# Mutating a helical minibinder against Streptococcus Xre

The target was the HTH-type transcriptional regulator Xre from Streptococcus: MKKLTNFGENLRLMRKTKSLTQTELASKLNIGQSAYAKWENGRTEPTLEMLARIADSLDVTVDYLLGRSDNFSNTIVLSKNNMKSFSKRLKELRLEKNQTQQELADCLNVKRASIAKWETNRAFPNGDTIIRIAEYFDVPFAFFK

The starting binder was a 63-residue miniprotein: SFSPAERREKERLQREMKAAIKAGNSEESMVLLAELQELFRRAGGFTQAEFRRELLDYLKDDD

The two are predicted to dock like this:
């Protein structure tokens, strides 16, 4: 099991990946920027309650932040190649049902723009959303692999 | 260590990730992070801590 010595770096990397400043993330957590910065520098550790809030705010796993796992999402993180495969398969399923992008968006309770971006390889849904899509179309999750 | 082809792929992914971060496209940034992580794993000789440090150093911008 990895030790907590990498927590500050894991936190910093995930914050930067989410395009957040230290001030912005500290504000979301309702703490001062100075207190937040000490976490990233390894000078202090958050309480377990605060750790859970951090993970939720960044949409990452606690295990990743603690260095216990290399997976930073509770869902499957897919490569760019998987994005292209998903895009084609999603469009195929929608067209087999003779649906517009708007109609599919309504059924999945998402914005039409999200469907459009997914089908043109410009964005990728999280794993929970992929699971919902698989359930909606009654296909196995592996269909999108 | 990276082959010349792997080094070019790393540099491309790093540039794309920095651009995605600047654009605020968190979905793209997360995909690129996963691709970079996999590239470092495949190339071998890197711990995940070393991967994260190198990427953080690349993302440490002129402020």
């Amino acid at each position: 099991m990895k030790k907590l010595t990498n927590f500050g770096e894991n936190l910093r990397l995930m914050r930067k990946t989410k395009s957040l400043t230290q001030t912005e993330l500290a504000s979301k957590l309702n703490i001062g920027q100075s207190a937040y910065a000490k976490w990233e520098n390894g000078r202090t550790e958050p309480t377990l309650e605060m750790l859970a809030r951090i993970a939720d705010s960044l949409d990452v796993t606690v295990d990743y932040l603690l260095g216990r796992s290399d997976n930073f999402s509770n869902t499957i993180v897919l490569s760019k190649n998987n994005m292209k495969s998903f895009s084609k398969r999603l469009k195929e399923l929608r067209l087999e049902k003779n649906q517009t992008q708007q109609e599919l968006a309504d059924c999945l309770n998402v914005k039409r723009a999200s469907i459009a971006k997914w089908e043109t390889n410009r964005a990728f849904p999280n794993g929970d959303t992929i699971i919902r899509i698989a359930e909606y179309f009654d296909v196995p999750f592996a269909f999108f692999k | 260590s990276f082959s010349p082809a792997e080094r070019r792929e790393k540099e491309r992914l790093q540039r794309e990730m920095k651009a995605a971060i600047k654009a605020g496209n968190s979905e793209e940034s997360m995909v690129l992070l996963a691709e970079l992580q996999e590239l470092f794993r495949r190339a071998g000789g890197f711990t995940q801590a070393e991967f994260r440090r190198e990427l953080l150093d690349y993302l440490k911008d002129d402020d």

The site comprised a target helix running through Glu9, Leu13 and Thr17, the turn at Ser19, and a loop carrying Asp70 and Phe72. Binder helix 1 lay against target Thr17 and Ser19, helix 2 bridged Lys18 and Phe72, and helix 3 covered Glu9 and Leu13.

All structures and binding effects described here, however plausible, are computed predictions rather than measurements. Each mutant was compared with its parent, the best design up to that point. Mutations always refer to the binder.

## 1. Gln48Glu, Leu56Ala, Leu59Glu

These mutations were expected to reduce affinity sharply, and no reliable complex emerged. Leu56 had covered target Glu9, Arg12, Leu13 and Lys16, a span alanine cannot fill. Glu48 also risked repelling target Asp70, against which the glutamine had rested.

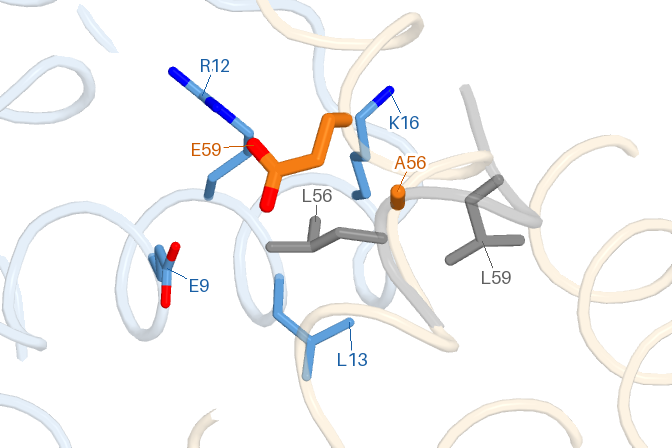
Leu56Ala and Leu59Glu overlaid on the parent's pose near target Glu9, Arg12, Leu13 and Lys16, with old side chains gray, new ones orange and target residues blue. Dashes in these pictures mark polar contacts in a single prediction; the description keeps to bonds found in a majority of the models.

## 2. Gly24Asn, Ala49Ser, Leu56Trp

A large loss of affinity was predicted, with no dependable binding mode. Gly24 and Ala49 had only grazed the target, so suspicion fell on tryptophan, perhaps too bulky for the leucine's place against the target helix.

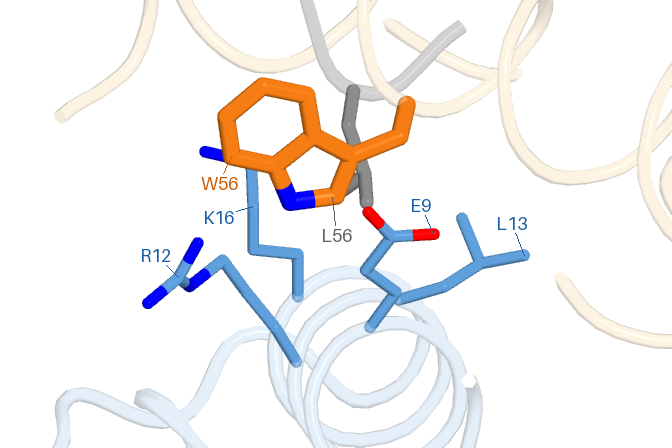
Leu56Trp beside target Glu9, Arg12, Leu13 and Lys16.

## 3. Glu27Lys, Ala34Gln, Leu55Val, Leu56Phe

This mutant was expected to reduce affinity. Gln34 and Val55 kept their respective partners, target Phe72 and Leu13, but Phe56 lost target Lys16. The binder shifted, and the salt bridge to target Glu9 passed from Arg53 to Arg52. The rigid ring may have fitted less well than leucine.

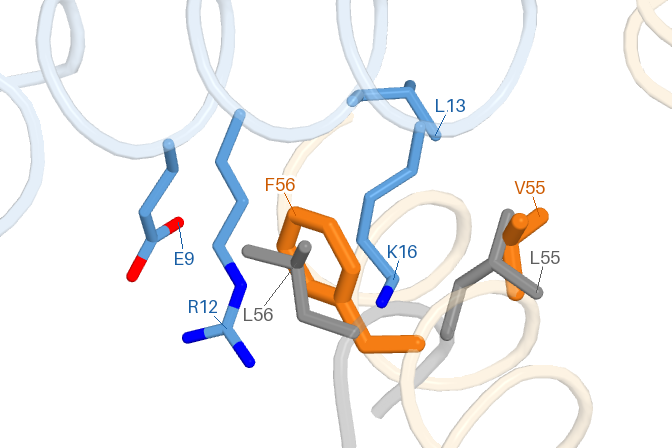
Leu56Phe and Leu55Val with target Glu9, Arg12, Leu13 and Lys16.

## 4. Ser26Asp, Glu27Tyr, Gln48Phe, Arg53Asp

Together these were expected to cut affinity severely. Asp26 lost the serine's hydrogen bond to the target Lys18 backbone, unsurprisingly for a side chain that normally cannot donate one, and Asp53 gave up the salt bridge to target Glu9. New packing by Tyr27 around target Phe124, and by Phe48 on target Tyr64, apparently did not compensate.

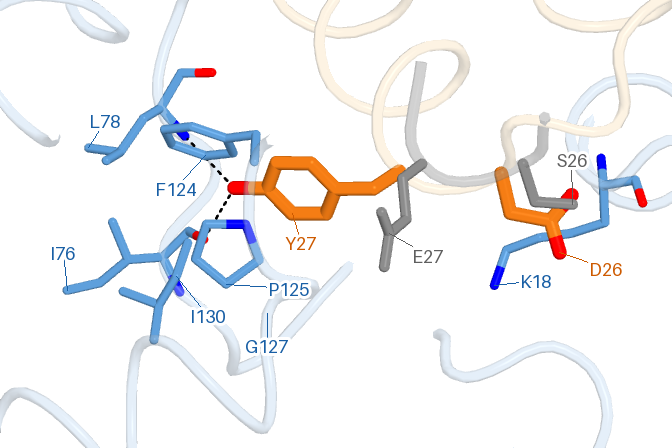
Glu27Tyr and Ser26Asp near target Lys18, Leu78, Phe124 and Ile130.

## 5. Glu16Lys, Ala20Val, Met30Ala

Predicted affinity fell. Met30 had nestled among target Met14, Thr17, Lys18 and Phe72, whereas alanine scarcely reached the surface. Ser26 and Ser29 also lost their hydrogen bonds to the target backbone. With positions 16 and 20 peripheral, the long, flexible methionine looked like the anchor for this part of helix 2.

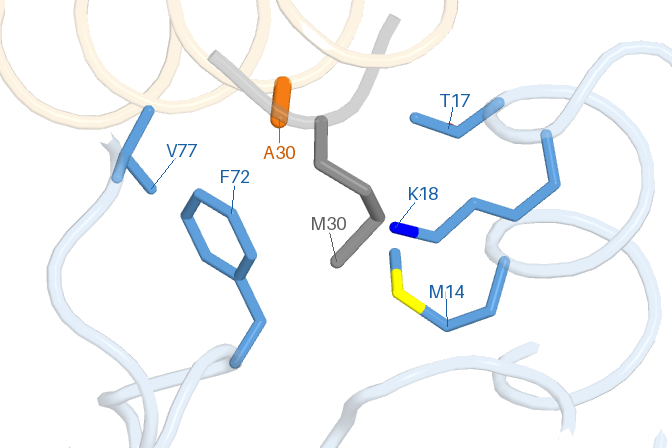
Met30Ala among target Met14, Thr17, Lys18 and Phe72.

## 6. Glu27Ile, Glu28Met, Leu33Phe, Leu59Tyr

The expected reduction in affinity was large, and the binder could not be placed with confidence. Leu33 had sat against target Thr17 and Phe72, where a ring might cause crowding, although the other mutations could have contributed.

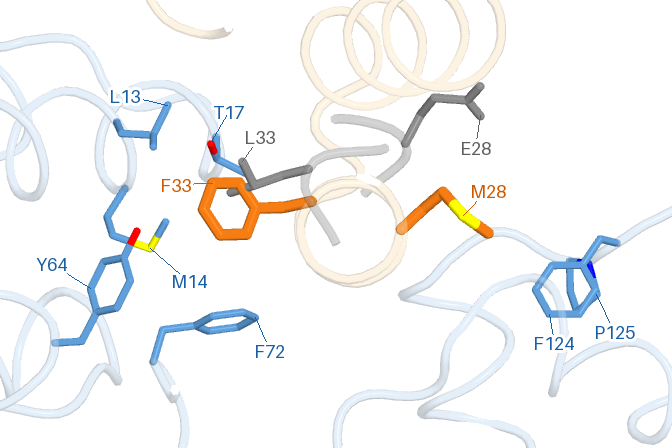
Leu33Phe and Glu28Met near target Leu13, Thr17 and Phe72.

## 7. Gln48Trp, Ala49Ile, Leu59Pro

This combination was expected to weaken binding greatly and gave no convincing pose. Tryptophan replaced a modest polar side chain beside target Asp70, while proline, lacking an amide hydrogen, may have disrupted the end of helix 3.

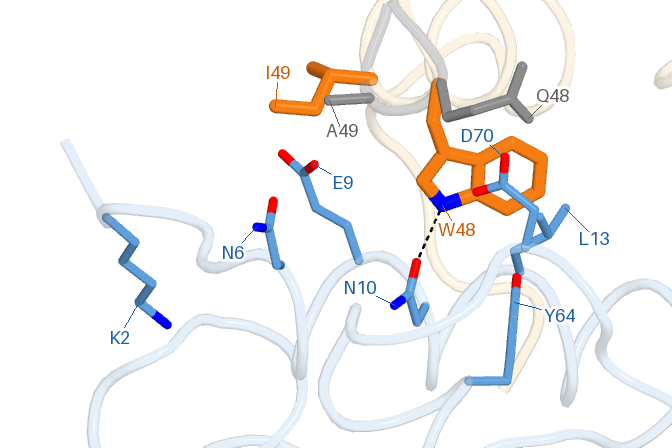
Gln48Trp and Ala49Ile near target Asn6, Tyr64 and Asp70.

## 8. Val31Ile, Glu35Leu, Leu59Phe

Expected affinity was essentially unchanged. The pose shifted and Leu35 met target Lys145, but Ile31 made no lasting contact and Phe59 only brushed target Lys16. These outlying positions seemed tolerant of such hydrophobic replacements. The parent was retained.

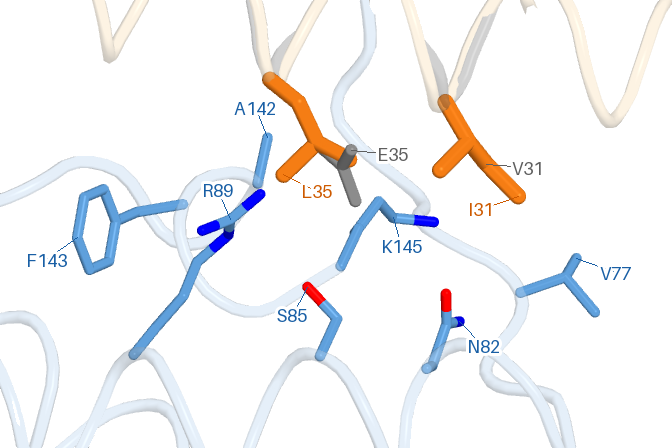
Glu35Leu and Val31Ile near target Val77 and Lys145, with the parent overlaid on the new pose.

## 9. Ile21Thr, Ala49Tyr, Arg53Lys

A steep drop in affinity was predicted. Thr21 kept the backbone hydrogen bond to target Ser19 and added a bond to the Thr17 backbone, but lost the isoleucine's packing on target Lys16 and Thr17. Lys53 still paired with target Glu9, while Leu55 came off target Leu13. The extra hydrogen bond was probably poor payment for lost nonpolar contact.

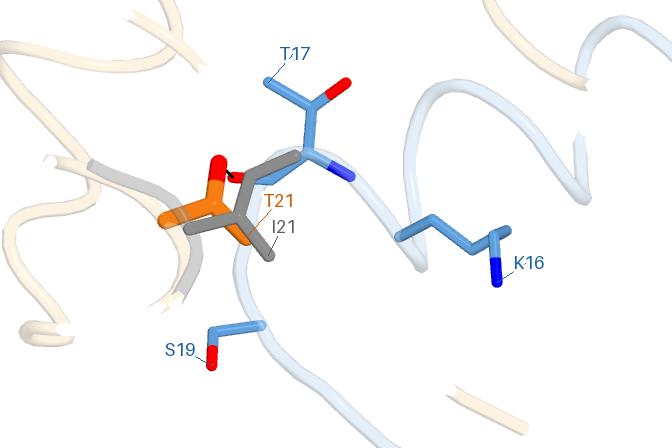
Ile21Thr against target Lys16, Thr17 and Ser19.

## 10. Glu16Leu, Ile21Asp, Val31Phe, Glu35Tyr

These changes were expected to reduce affinity drastically, leaving no trustworthy complex. Only Ile21 had been firmly engaged, and a carboxylate would poorly replace its packing on target Lys16 and Thr17. Effects from the two new aromatics could not be excluded.

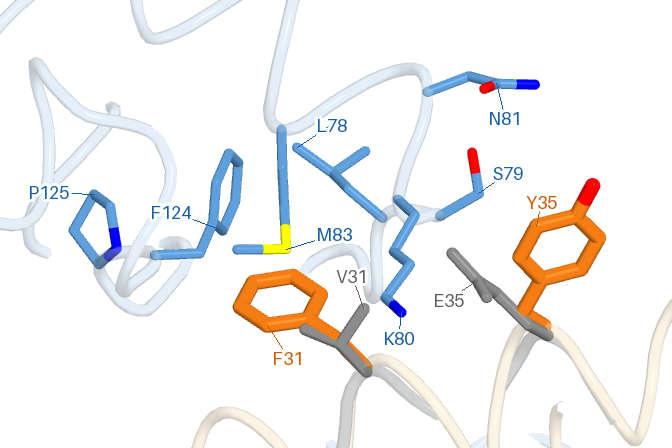
Val31Phe and Glu35Tyr overlaid on the parent's pose near target Leu78, Lys80 and Phe124.

## 11. Met17Ser, Glu28Ile, Gln37Asp, Arg53Lys

Modelled binding was far weaker, and the pose was uncertain. Gln37 had hydrogen-bonded to the backbone of target Asp70, so aspartate brought a shorter, negative side chain toward an acid. Serine was probably also too small to reproduce the packing of Met17 on target Thr17.

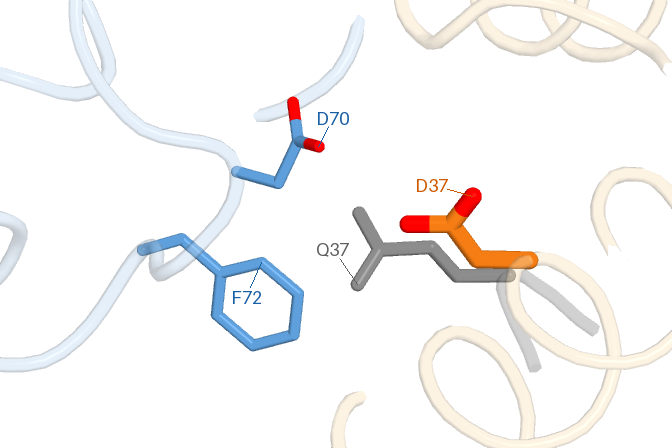
Gln37Asp overlaid on the parent's pose beside target Asp70 and Phe72.

## 12. Leu33Ile, Arg52Gln, Arg53Glu

Affinity was expected to suffer badly, and no credible arrangement was found. Arg52 had hydrogen-bonded to target Asn10, and Arg53 had paired with target Glu9. Placing glutamate opposite that acid was one plausible cause; altered packing at position 33 was another.

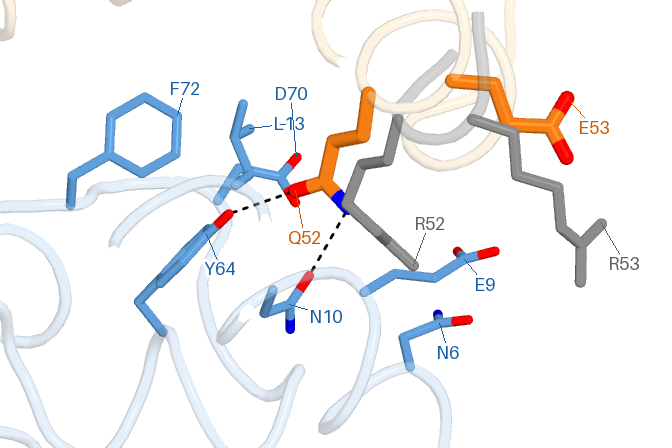
Arg52Gln and Arg53Glu facing target Glu9, Asn10 and Leu13.

## 13. Gly24Lys, Ser26Glu, Glu27Ile

The mutant was expected to leave affinity about the same. Glu26 exchanged the serine's backbone hydrogen bond for a salt bridge with target Lys18, and Lys24 leaned on target Ser19, while Ser29 lost its bond to target Thr17. Gains and losses seemingly cancelled, and the parent stayed.

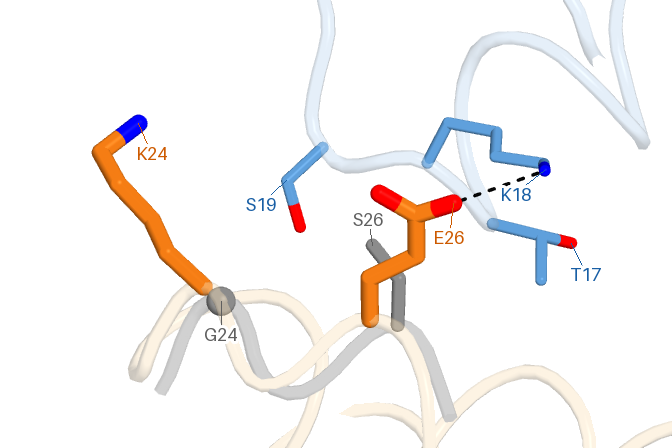
Ser26Glu and Gly24Lys beside target Thr17, Lys18 and Ser19.

## 14. Leu33Ile, Arg53Lys, Leu55Val

Though conservative, these substitutions were expected to reduce affinity. Ile33 and Val55 both touched target Leu13, but Lys53 no longer held target Glu9 and Met17 left target Thr17. Two β-branched residues, less comfortable in helices than leucine, may have subtly altered the fit.

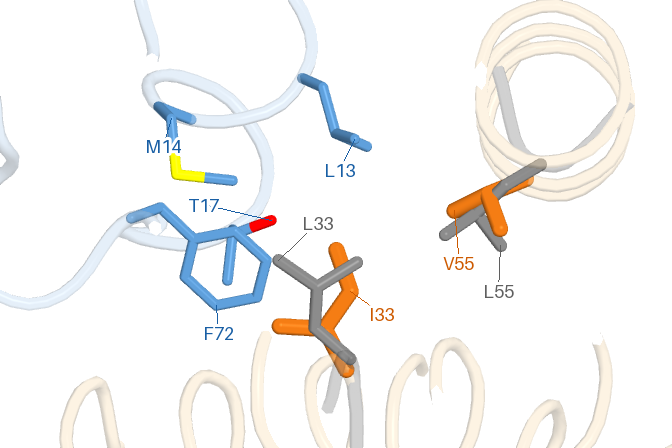
Leu33Ile and Leu55Val around target Leu13, Thr17 and Phe72.

## 15. Glu35Ile, Gln37Arg, Gln48Leu, Arg53Glu

The prediction was a major reduction in affinity. Arg37 formed a salt bridge with target Asp70, but Glu53 sat close to target Glu9, turning attraction into likely repulsion. Leu48 made only glancing contact with the target loop. Any benefit from the arginine was apparently outweighed.

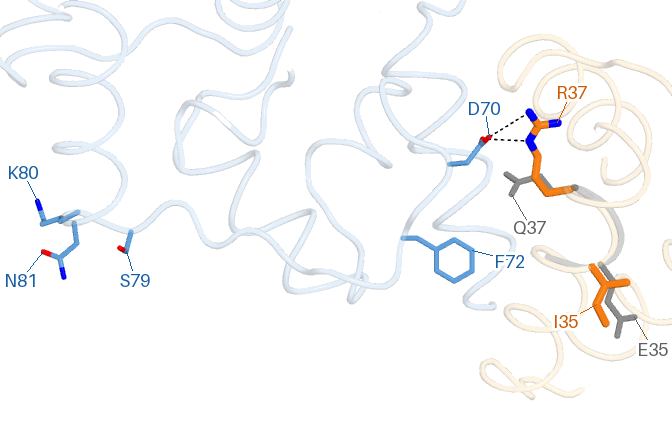
Glu35Ile and Gln37Arg near target Asp70, Phe72 and Lys80.

## 16. Val31Ile, Gln37Arg, Asp62Ile, Asp63Pro

This set was expected to enhance affinity. Arg37 paired with target Asp70, and Gln48 gained hydrogen bonds to target Ser69 and Asp70. The previously unengaged tail also settled: Ile62 packed on target Lys16, and the backbones of Ile62 and Pro63 hydrogen-bonded to target Lys16 and Arg15, respectively.

Ile31 remained out of contact, so the charge pair, the tail or both probably supplied the gain. All four mutations passed into the new parent.

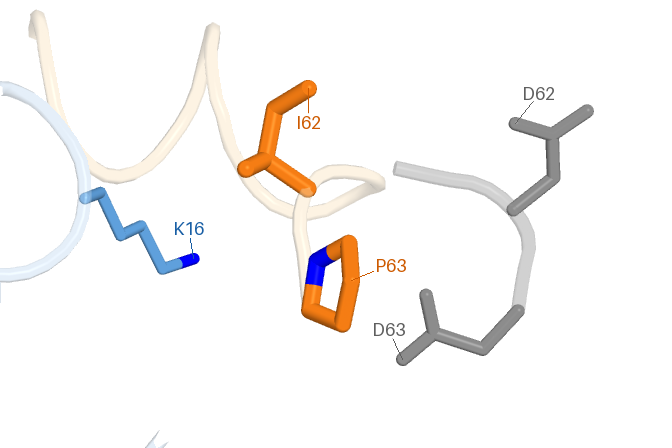
Asp63Pro and Asp62Ile by target Lys16, with the parent overlaid on the new pose.

## 17. Leu33Ile, Lys60Arg, Ile62Thr

Relative to the new parent, affinity was expected to decline. Ile33 kept target Leu13 but lost Thr17 and Phe72, and neighbouring Ala34 also left target Phe72. Thr62 traded packing on target Lys16 for another hydrogen bond. Leucine seemed the better shape at 33, though it was never changed alone.

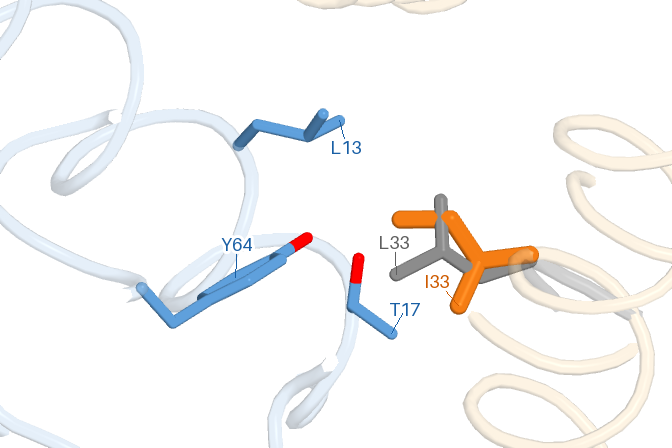
Leu33Ile near target Leu13, Thr17 and Tyr64, with the parent overlaid on the new pose.

## 18. Ala34Val, Arg37Val, Phe51Ile

These mutations were predicted to lower affinity. Both valines touched target Phe72, but the salt bridge to target Asp70 disappeared, Met30 lost target Phe72 and Leu33 lost target Leu13. The valines may have displaced better packing while sacrificing a useful charge pair.

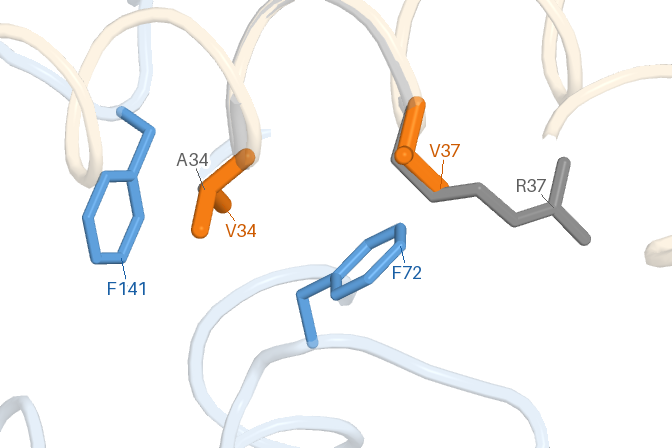
Ala34Val and Arg37Val near target Phe72 and Phe141, with the parent overlaid on the new pose.

## 19. Arg52Val, Arg53Leu, Leu55Met

An enhancement of affinity was expected. Val52 packed on target Glu9 and Leu13, Met55 maintained contact with target Leu13, and Leu53 merely grazed target Glu9. The hydrogen bond to target Asn10 and the salt bridge to target Glu9 both vanished, so neither was indispensable here.

Nonpolar side chains may cover this patch at a lower desolvation cost than arginines, but the contacts did not clearly explain the gain. All three mutations were kept.

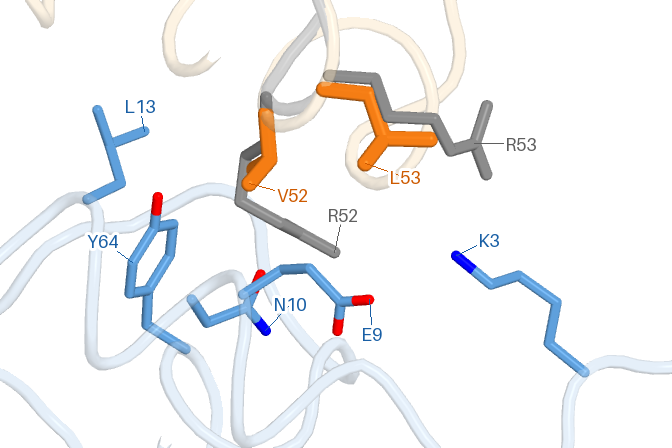
Arg52Val and Arg53Leu near target Glu9, Asn10 and Leu13, with the parent overlaid on the new pose.

## The resulting design

Mutant 19 was the best overall: SFSPAERREKERLQREMKAAIKAGNSEESMILLAELRELFRRAGGFTQAEFVLEMLDYLKDIP

It combined Val31Ile, Gln37Arg, Arg52Val, Arg53Leu, Leu55Met, Asp62Ile and Asp63Pro. Its interface was modelled with confidence, and its predicted affinity was far above that of the starting binder.

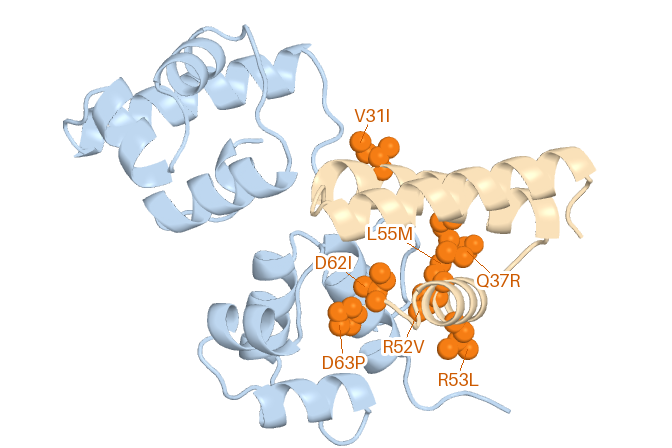
The final complex, with the target pale blue, the binder pale orange and side chains differing from the start as orange spheres.

## What this target wants from a binder

The predictions favored aliphatic and methionine side chains over target Leu13, Thr17 and Phe72. Ile21, Met30 and Leu33 covered one side of this patch, with a small Ala34 beside them, and Val52, Met55 and Leu56 covered the other. Mutants that shrank 21, 30 or 56, put aromatics at 33 or 56, or introduced β-branching at 33 or 55 all fared worse, although other mutations always accompanied these.

Around the rim, the models favored positive charge toward target Asp70, supplied by Arg37 and Arg41, with polar Gln48 against the same loop. Ser26 and Ser29 provided small hydrogen-bond donors for the target backbone at Lys18 and Thr17, though a mutant with Glu26 paired to target Lys18 held level. The Ile62–Pro63 tail added packing on target Lys16 and backbone bonds to Lys16 and Arg15.

The predictions argued against acids at 37, 48 or 53, facing target Asp70 or Glu9. Position 53 did not need a positive charge, however, since leucine served alongside Val52 and Met55. Nor did extra hydrophobic contacts with distant parts of the target bring any evident predicted gain.